Student: The target is an acyl-CoA thioesterase from Sphingomonadales: MTPFERKITATQDDIDELGHVNNAVWVRWIQDMATAHWTAVADPDHVDAYVWVVTRHEIDYLRAVLPGETVTGHTWVGEAPKGARFDRHVEFVGEDGKPRVRAKTTWAIIDKASGRPIRVPPDVAAPFLK

The starting binder is a nanobody: QVQLQESGGGLVQPGGSLRLSCAASGFTINKYAMYWVRQAPEKGLEWVSTILAGRGIPYYKDSVKGRFTVSRDNAKNTLYLQMNSLKPEDAAQYYCAREVPGYNRDDDYAYRGQGTQVTVSS

Structure prediction before any mutation:
Amino acid sequence: MTPFERKITATQDDIDELGHVNNAVWVRWIQDMATAHWTAVADPDHVDAYVWVVTRHEIDYLRAVLPGETVTGHTWVGEAPKGARFDRHVEFVGEDGKPRVRAKTTWAIIDKASGRPIRVPPDVAAPFLK
Amino acid sequence: QVQLQESGGGLVQPGGSLRLSCAASGFTINKYAMYWVRQAPEKGLEWVSTILAGRGIPYYKDSVKGRFTVSRDNAKNTLYLQMNSLKPEDAAQYYCAREVPGYNRDDDYAYRGQGTQVTVSS
């Protein structure tokens, strides 16, 4: 398995009054990882046909990130979809090898044409399960 | 009680290989991030590798990437470090460590064993 990864460097715009990356910024970074993976791996016809909405985030905040620090994010899908739902894992690690944030996000697939949730088509899921 | 026991160290020539083992008890090894760290004489602990909880995504210090491989065997509750192409700068006492639960902890390697010595002699 080849995990999808990206590096992100925290800037002052990401920092809250406590001097660390804001918890809401982490939610954005988690979603950015998923979106980047989707657009990089999915069939372009599927990207045109479907959108994903988050129904649940489970986030562990493990260690603060300071301005100027770089983290490496990894994302993967661990299990087959269940109906319309597809769970995704995202984990961020600092340059010191220590986890910063660990997340599981439940996404639901929406058919753009109908506007309705559908069962995740097997051919949509397949590139993410290998 | 959390216990970790490292083994597999020894004397090797430059370019040689060793496989370190870390037997864990008192916890399930794949439920925590696990680390390999090392300490050369008169130096602090240096991070070498992480294997994450769950799927075991590995991370490596740049200087060992491509030469070292971290892995685990969940049935044996054991962590491994395969070290290839060893260099004199890799000589150190090697420890495995389990992540310490909590936020922003300063004792990240507190759950570690006694270590195993790796010596690389020319």

Tutor: All structures and outcomes here are computed predictions, untested by experiment.

Student: Numbering each chain sequentially, could the binder mutations L52H/E99Q give a tighter hold?

Tutor: No, the predicted hold is far looser. The binder's Leu52 in CDR2 rests against target Glu91 and Val93, and its Glu99 in CDR3 forms a salt bridge with target Arg102. The candidate cannot be placed reliably, and neither mutation can be singled out.

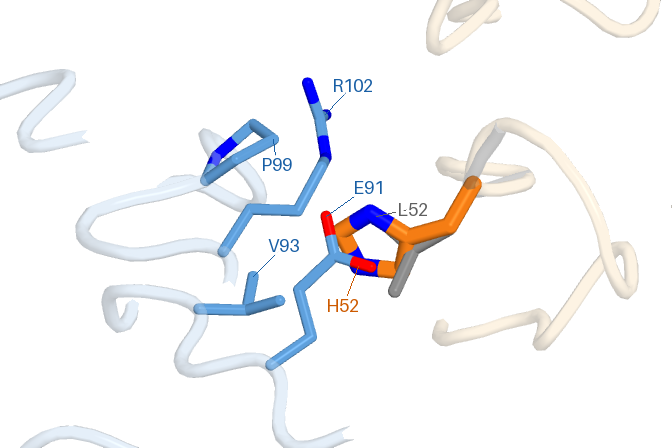
L52H overlaid on the earlier pose, with the old side chain gray, the new one orange, and target Glu91, Val93, Pro99 and Arg102 blue. Only one of the repeated predictions is pictured each time, with dashes for its possible hydrogen bonds; the text goes by what most predictions agree on, which may be fewer bonds.

Student: Does the nanobody bind better with E99Q/D108W?

Tutor: No, it is predicted to bind far worse, with no dependable pose. Binder Asp108 pairs with target Arg63 and Lys98, so this candidate removes two acids facing basic residues, a plausible cause.

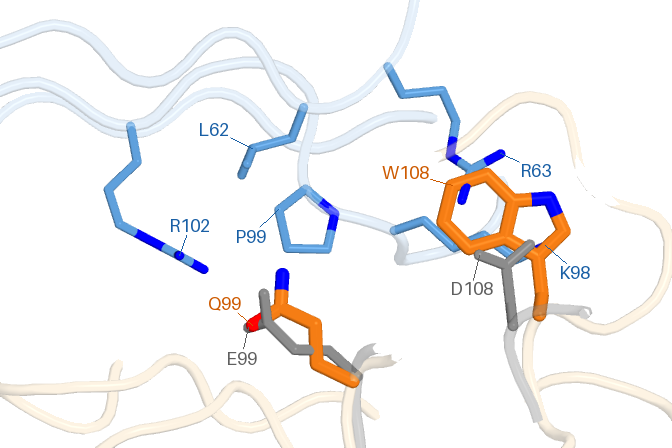
E99Q/D108W overlaid on the earlier pose, with target Arg63, Lys98 and Arg102.

Student: What is the impact of Y103Q/N104E on binding strength?

Tutor: Predicted strength decreases. Binder Tyr103 lies against target Tyr61, Leu62 and Arg63, while its neighbour Asn104 hydrogen-bonds to the target backbone at Leu62 and Ala64. Neither replacement keeps a stable contact, and binder Arg105 loses its backbone bond to Arg63.

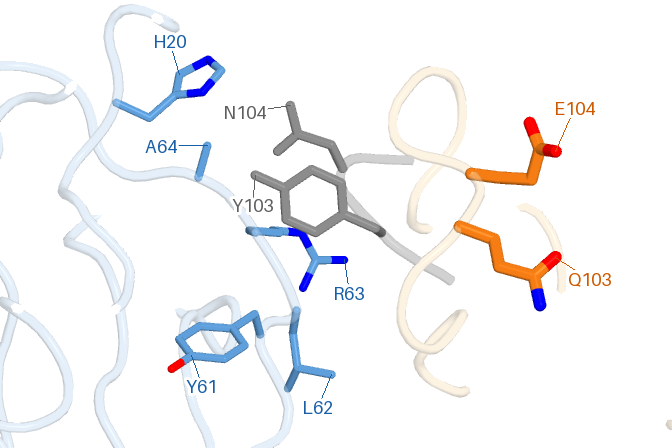
Y103Q/N104E, with target Tyr61, Leu62, Arg63 and Ala64.

Student: Should D108P be avoided?

Tutor: As a lone mutation, yes: predicted binding drops. The salt bridges to target Arg63 and Lys98 disappear, and the binder adopts a different pose, with its proline against target Thr9.

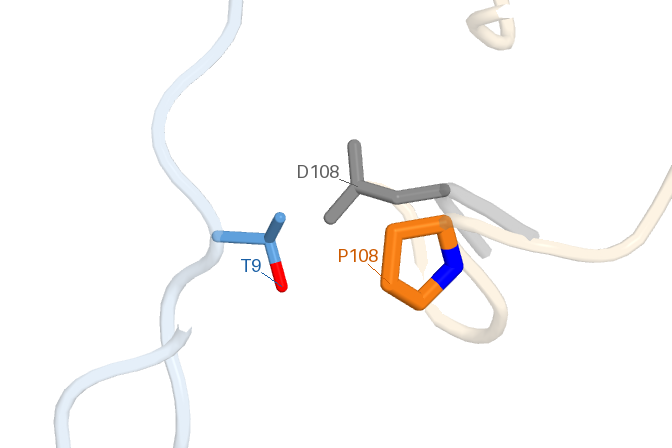
D108P and target Thr9, with the old binder overlaid on the new pose.

Student: Would A33M/R105E hurt the binder's grip?

Tutor: Yes, the expected grip is much weaker, with no trustworthy pose. Binder Ala33 in CDR1 only grazes target Pro99 and Arg102, and binder Arg105 bonds through its backbone. Methionine might crowd the interface, but the charge reversal could also matter.

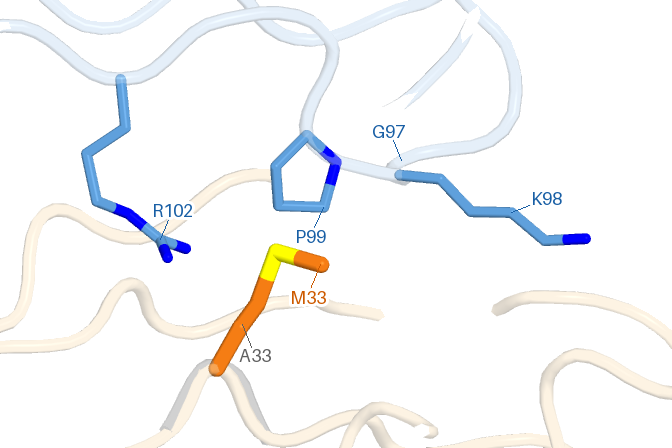
A33M overlaid on the earlier pose, with target Pro99 and Arg102.

Student: Is Y103R harmful or helpful?

Tutor: Harmful, the prediction suggests. Arginine merely brushes target Tyr61 and Leu62, and binder Asn104 and Arg105 lose their backbone bonds to target Leu62 and Arg63. The tyrosine ring probably holds this loop in position for bonding.

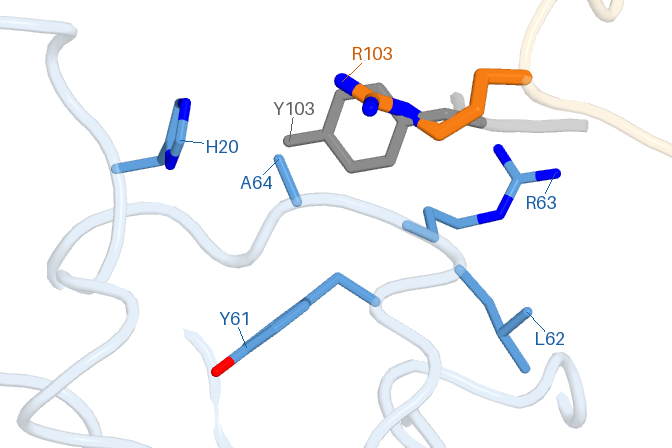
Y103R, with target Tyr61, Leu62 and Arg63.

Student: Could R55M/D108P give a tighter hold?

Tutor: Yes, the modelled hold is tighter, and this candidate becomes the template for further mutations. Binder Met55 sits against target Trp76, as arginine did. Pro108 gives up the salt bridges but stays against target Lys98. Binder Ile57 and Tyr109 lose contact with Trp76 and Lys98, respectively. Since D108P alone fares worse, R55M helps in this pairing, perhaps because an uncharged, hydrophobic chain suits the tryptophan.

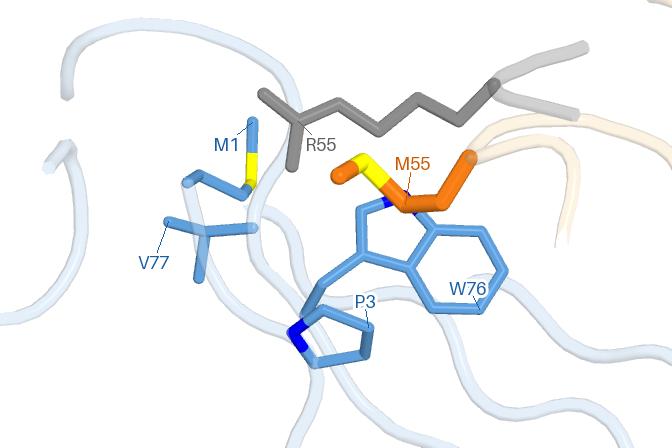
R55M, with target Pro3 and Trp76.

Student: Does the template bind better with Y59S?

Tutor: No, predicted binding is far worse. Binder Tyr59 hydrogen-bonds to target His74 and covers Val93, whereas serine only skims target Gly97, apparently too short to do either job. Binder Ile57 regains target Trp76, but binder Tyr103 and Asn104 lose their contacts with target Ala64.

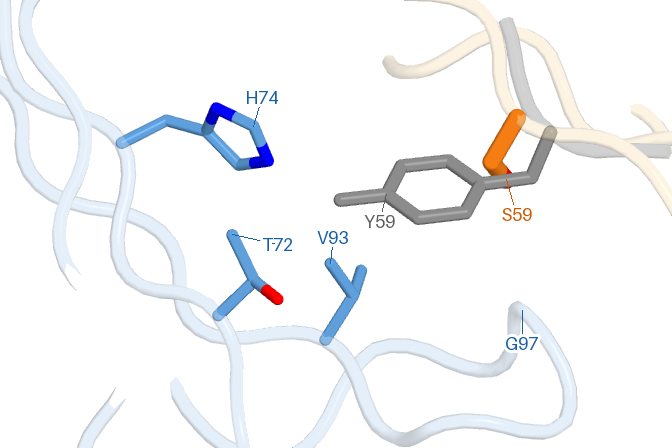
Y59S, with target Thr72, His74, Val93 and Gly97.

Student: How does L52P/Y103N affect binding strength?

Tutor: Computed strength falls sharply, and no reliable pose emerges. The template's Leu52 meets target Val93, and its Tyr103 spans target Tyr61 through Ala64. Proline may distort CDR2, and asparagine lacks the broad ring; either could be responsible.

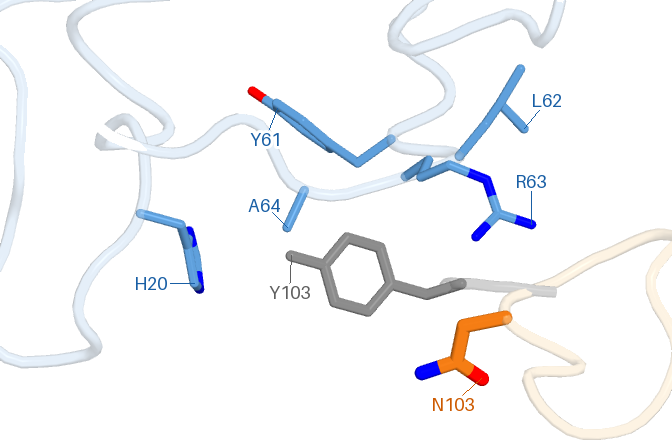
Y103N overlaid on the earlier pose, with target Tyr61 through Ala64.

Student: Should I57V/E99K be avoided?

Tutor: Yes, predicted binding drops steeply, leaving the pose uncertain. Valine shortens binder Ile57, which contacts target Pro3 and His74. Lysine puts a positive charge where Glu99 pairs with target Arg102. Repulsion is plausible, though the two mutations are not separated.

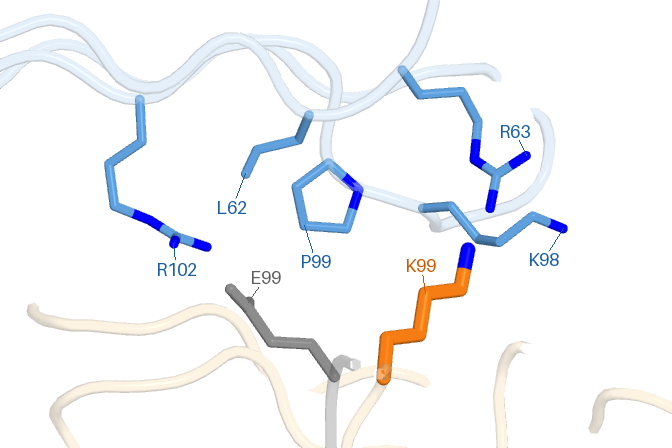
E99K overlaid on the earlier pose, with target Arg63, Lys98 and Arg102.

Student: Would T50E/Y59R hurt the grip?

Tutor: Yes, it is expected to weaken it greatly. Binder Thr50 hydrogen-bonds to the backbone of target Gly97, and binder Tyr59 to target His74. Long, charged replacements may fit poorly, but without a credible pose that remains a guess.

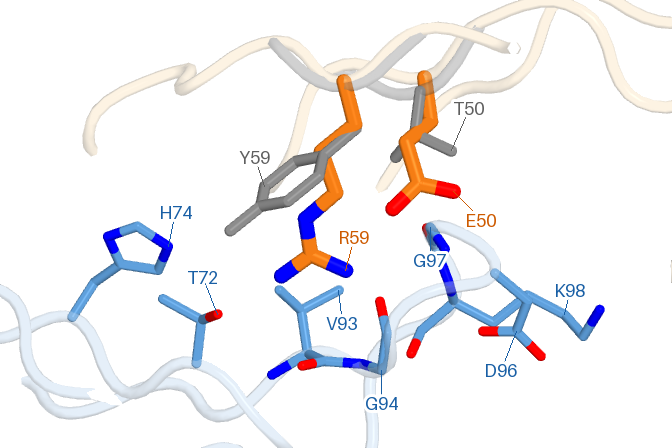
T50E/Y59R overlaid on the earlier pose, with target His74, Val93 and Gly97.

Student: Is G54Y/R105A harmful or helpful?

Tutor: Helpful, by prediction, so this becomes the template. Binder Tyr54 lightly touches target Trp76 and Arg102, where glycine grazed Trp76 alone. Ala105 keeps the backbone bond to target Arg63, and binder Asn104 now also leans on that arginine. Removing a positive charge near Arg63 might help, but neither mutation is assessed alone.

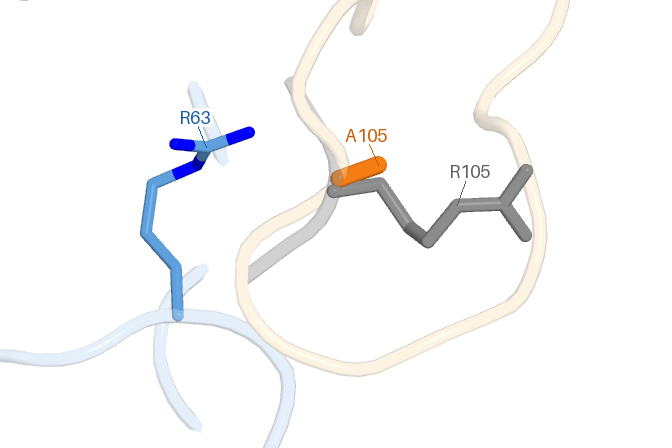
R105A, with target Arg63.

Student: Could Y59H tighten the hold?

Tutor: Yes, the predicted hold is tighter, and Y59H joins the template. Histidine keeps tyrosine's hydrogen bond to target His74 and its contact with Val93, while trading packing against His74 for target Thr72. Binder Tyr35 also gains contact with target Pro99. Unlike serine, a compact polar ring seems able both to reach and to bond.

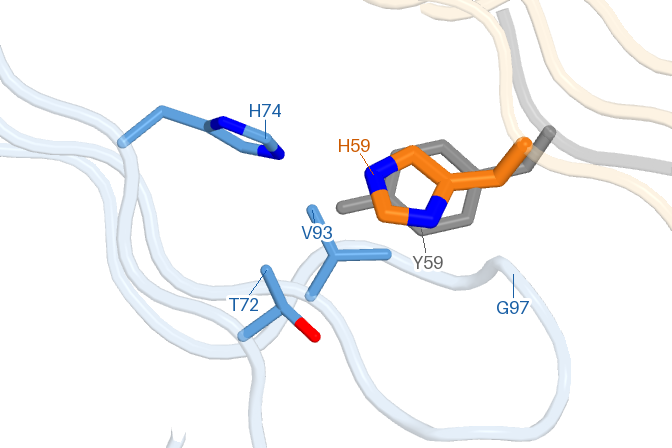
Y59H, with target Thr72, His74 and Val93.

Student: Does the nanobody bind better with M55I?

Tutor: No, modelled binding is about the same, so the template keeps Met55. Both side chains nestle against target Pro3 and Trp76, suggesting that hydrophobic character matters more here than exact shape.

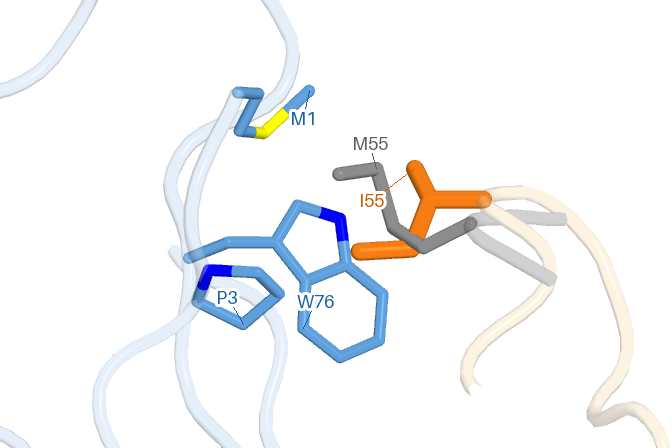
M55I, with target Met1, Pro3 and Trp76.

Student: What does L52Y do to binding strength?

Tutor: Predicted strength decreases greatly, and the candidate has no convincing placement. Binder Leu52 fits against target Glu91 and Val93, where there is probably too little room for tyrosine.

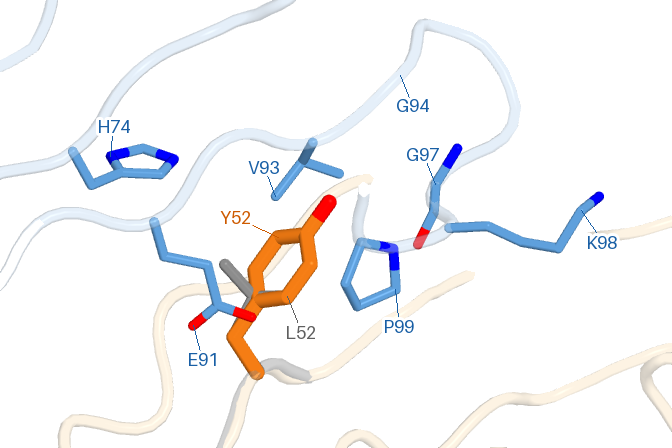
L52Y overlaid on the earlier pose, with target His74, Glu91, Val93 and Pro99.

Student: Which design is best overall?

Tutor: The one carrying G54Y/R55M/Y59H/R105A/D108P, which has a confidently modelled interface and is predicted to bind far better than the start: QVQLQESGGGLVQPGGSLRLSCAASGFTINKYAMYWVRQAPEKGLEWVSTILAYMGIPHYKDSVKGRFTVSRDNAKNTLYLQMNSLKPEDAAQYYCAREVPGYNADDPYAYRGQGTQVTVSS

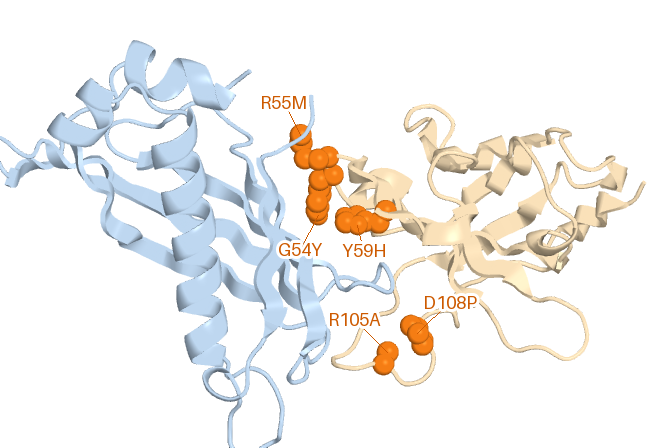
The whole final complex, with the target pale blue, the binder pale orange and the mutated side chains as orange spheres.

Student: What does this target want from a binder?

Tutor: In CDR3, the predictions favor the aromatic Tyr103 lying along target Tyr61 through Ala64, with binder Asn104 and the backbone of residue 105 hydrogen-bonding to that stretch. They also favor an acid at binder position 99 opposite target Arg102, although that evidence comes from paired mutations.

In CDR2, they favor leucine at 52 against target Val93, a hydrophobic residue at 55 against target Pro3 and Trp76, and a hydrogen-bonding ring at 59, preferably histidine, facing target His74. Binder Ile57 adds packing nearby, while the binder's Ala33, Tyr35, Trp47 and Thr50 cradle the target loop from Asp96 to Pro99.

In the binder, the predictions disfavor tyrosine at 52, serine at 59 and arginine at 103, and every candidate that replaces Leu52, Glu99 or Tyr103 fares worse. Proline at 108 is disfavored alone yet accepted alongside Met55, so a mutation has to be judged together with the rest of the design.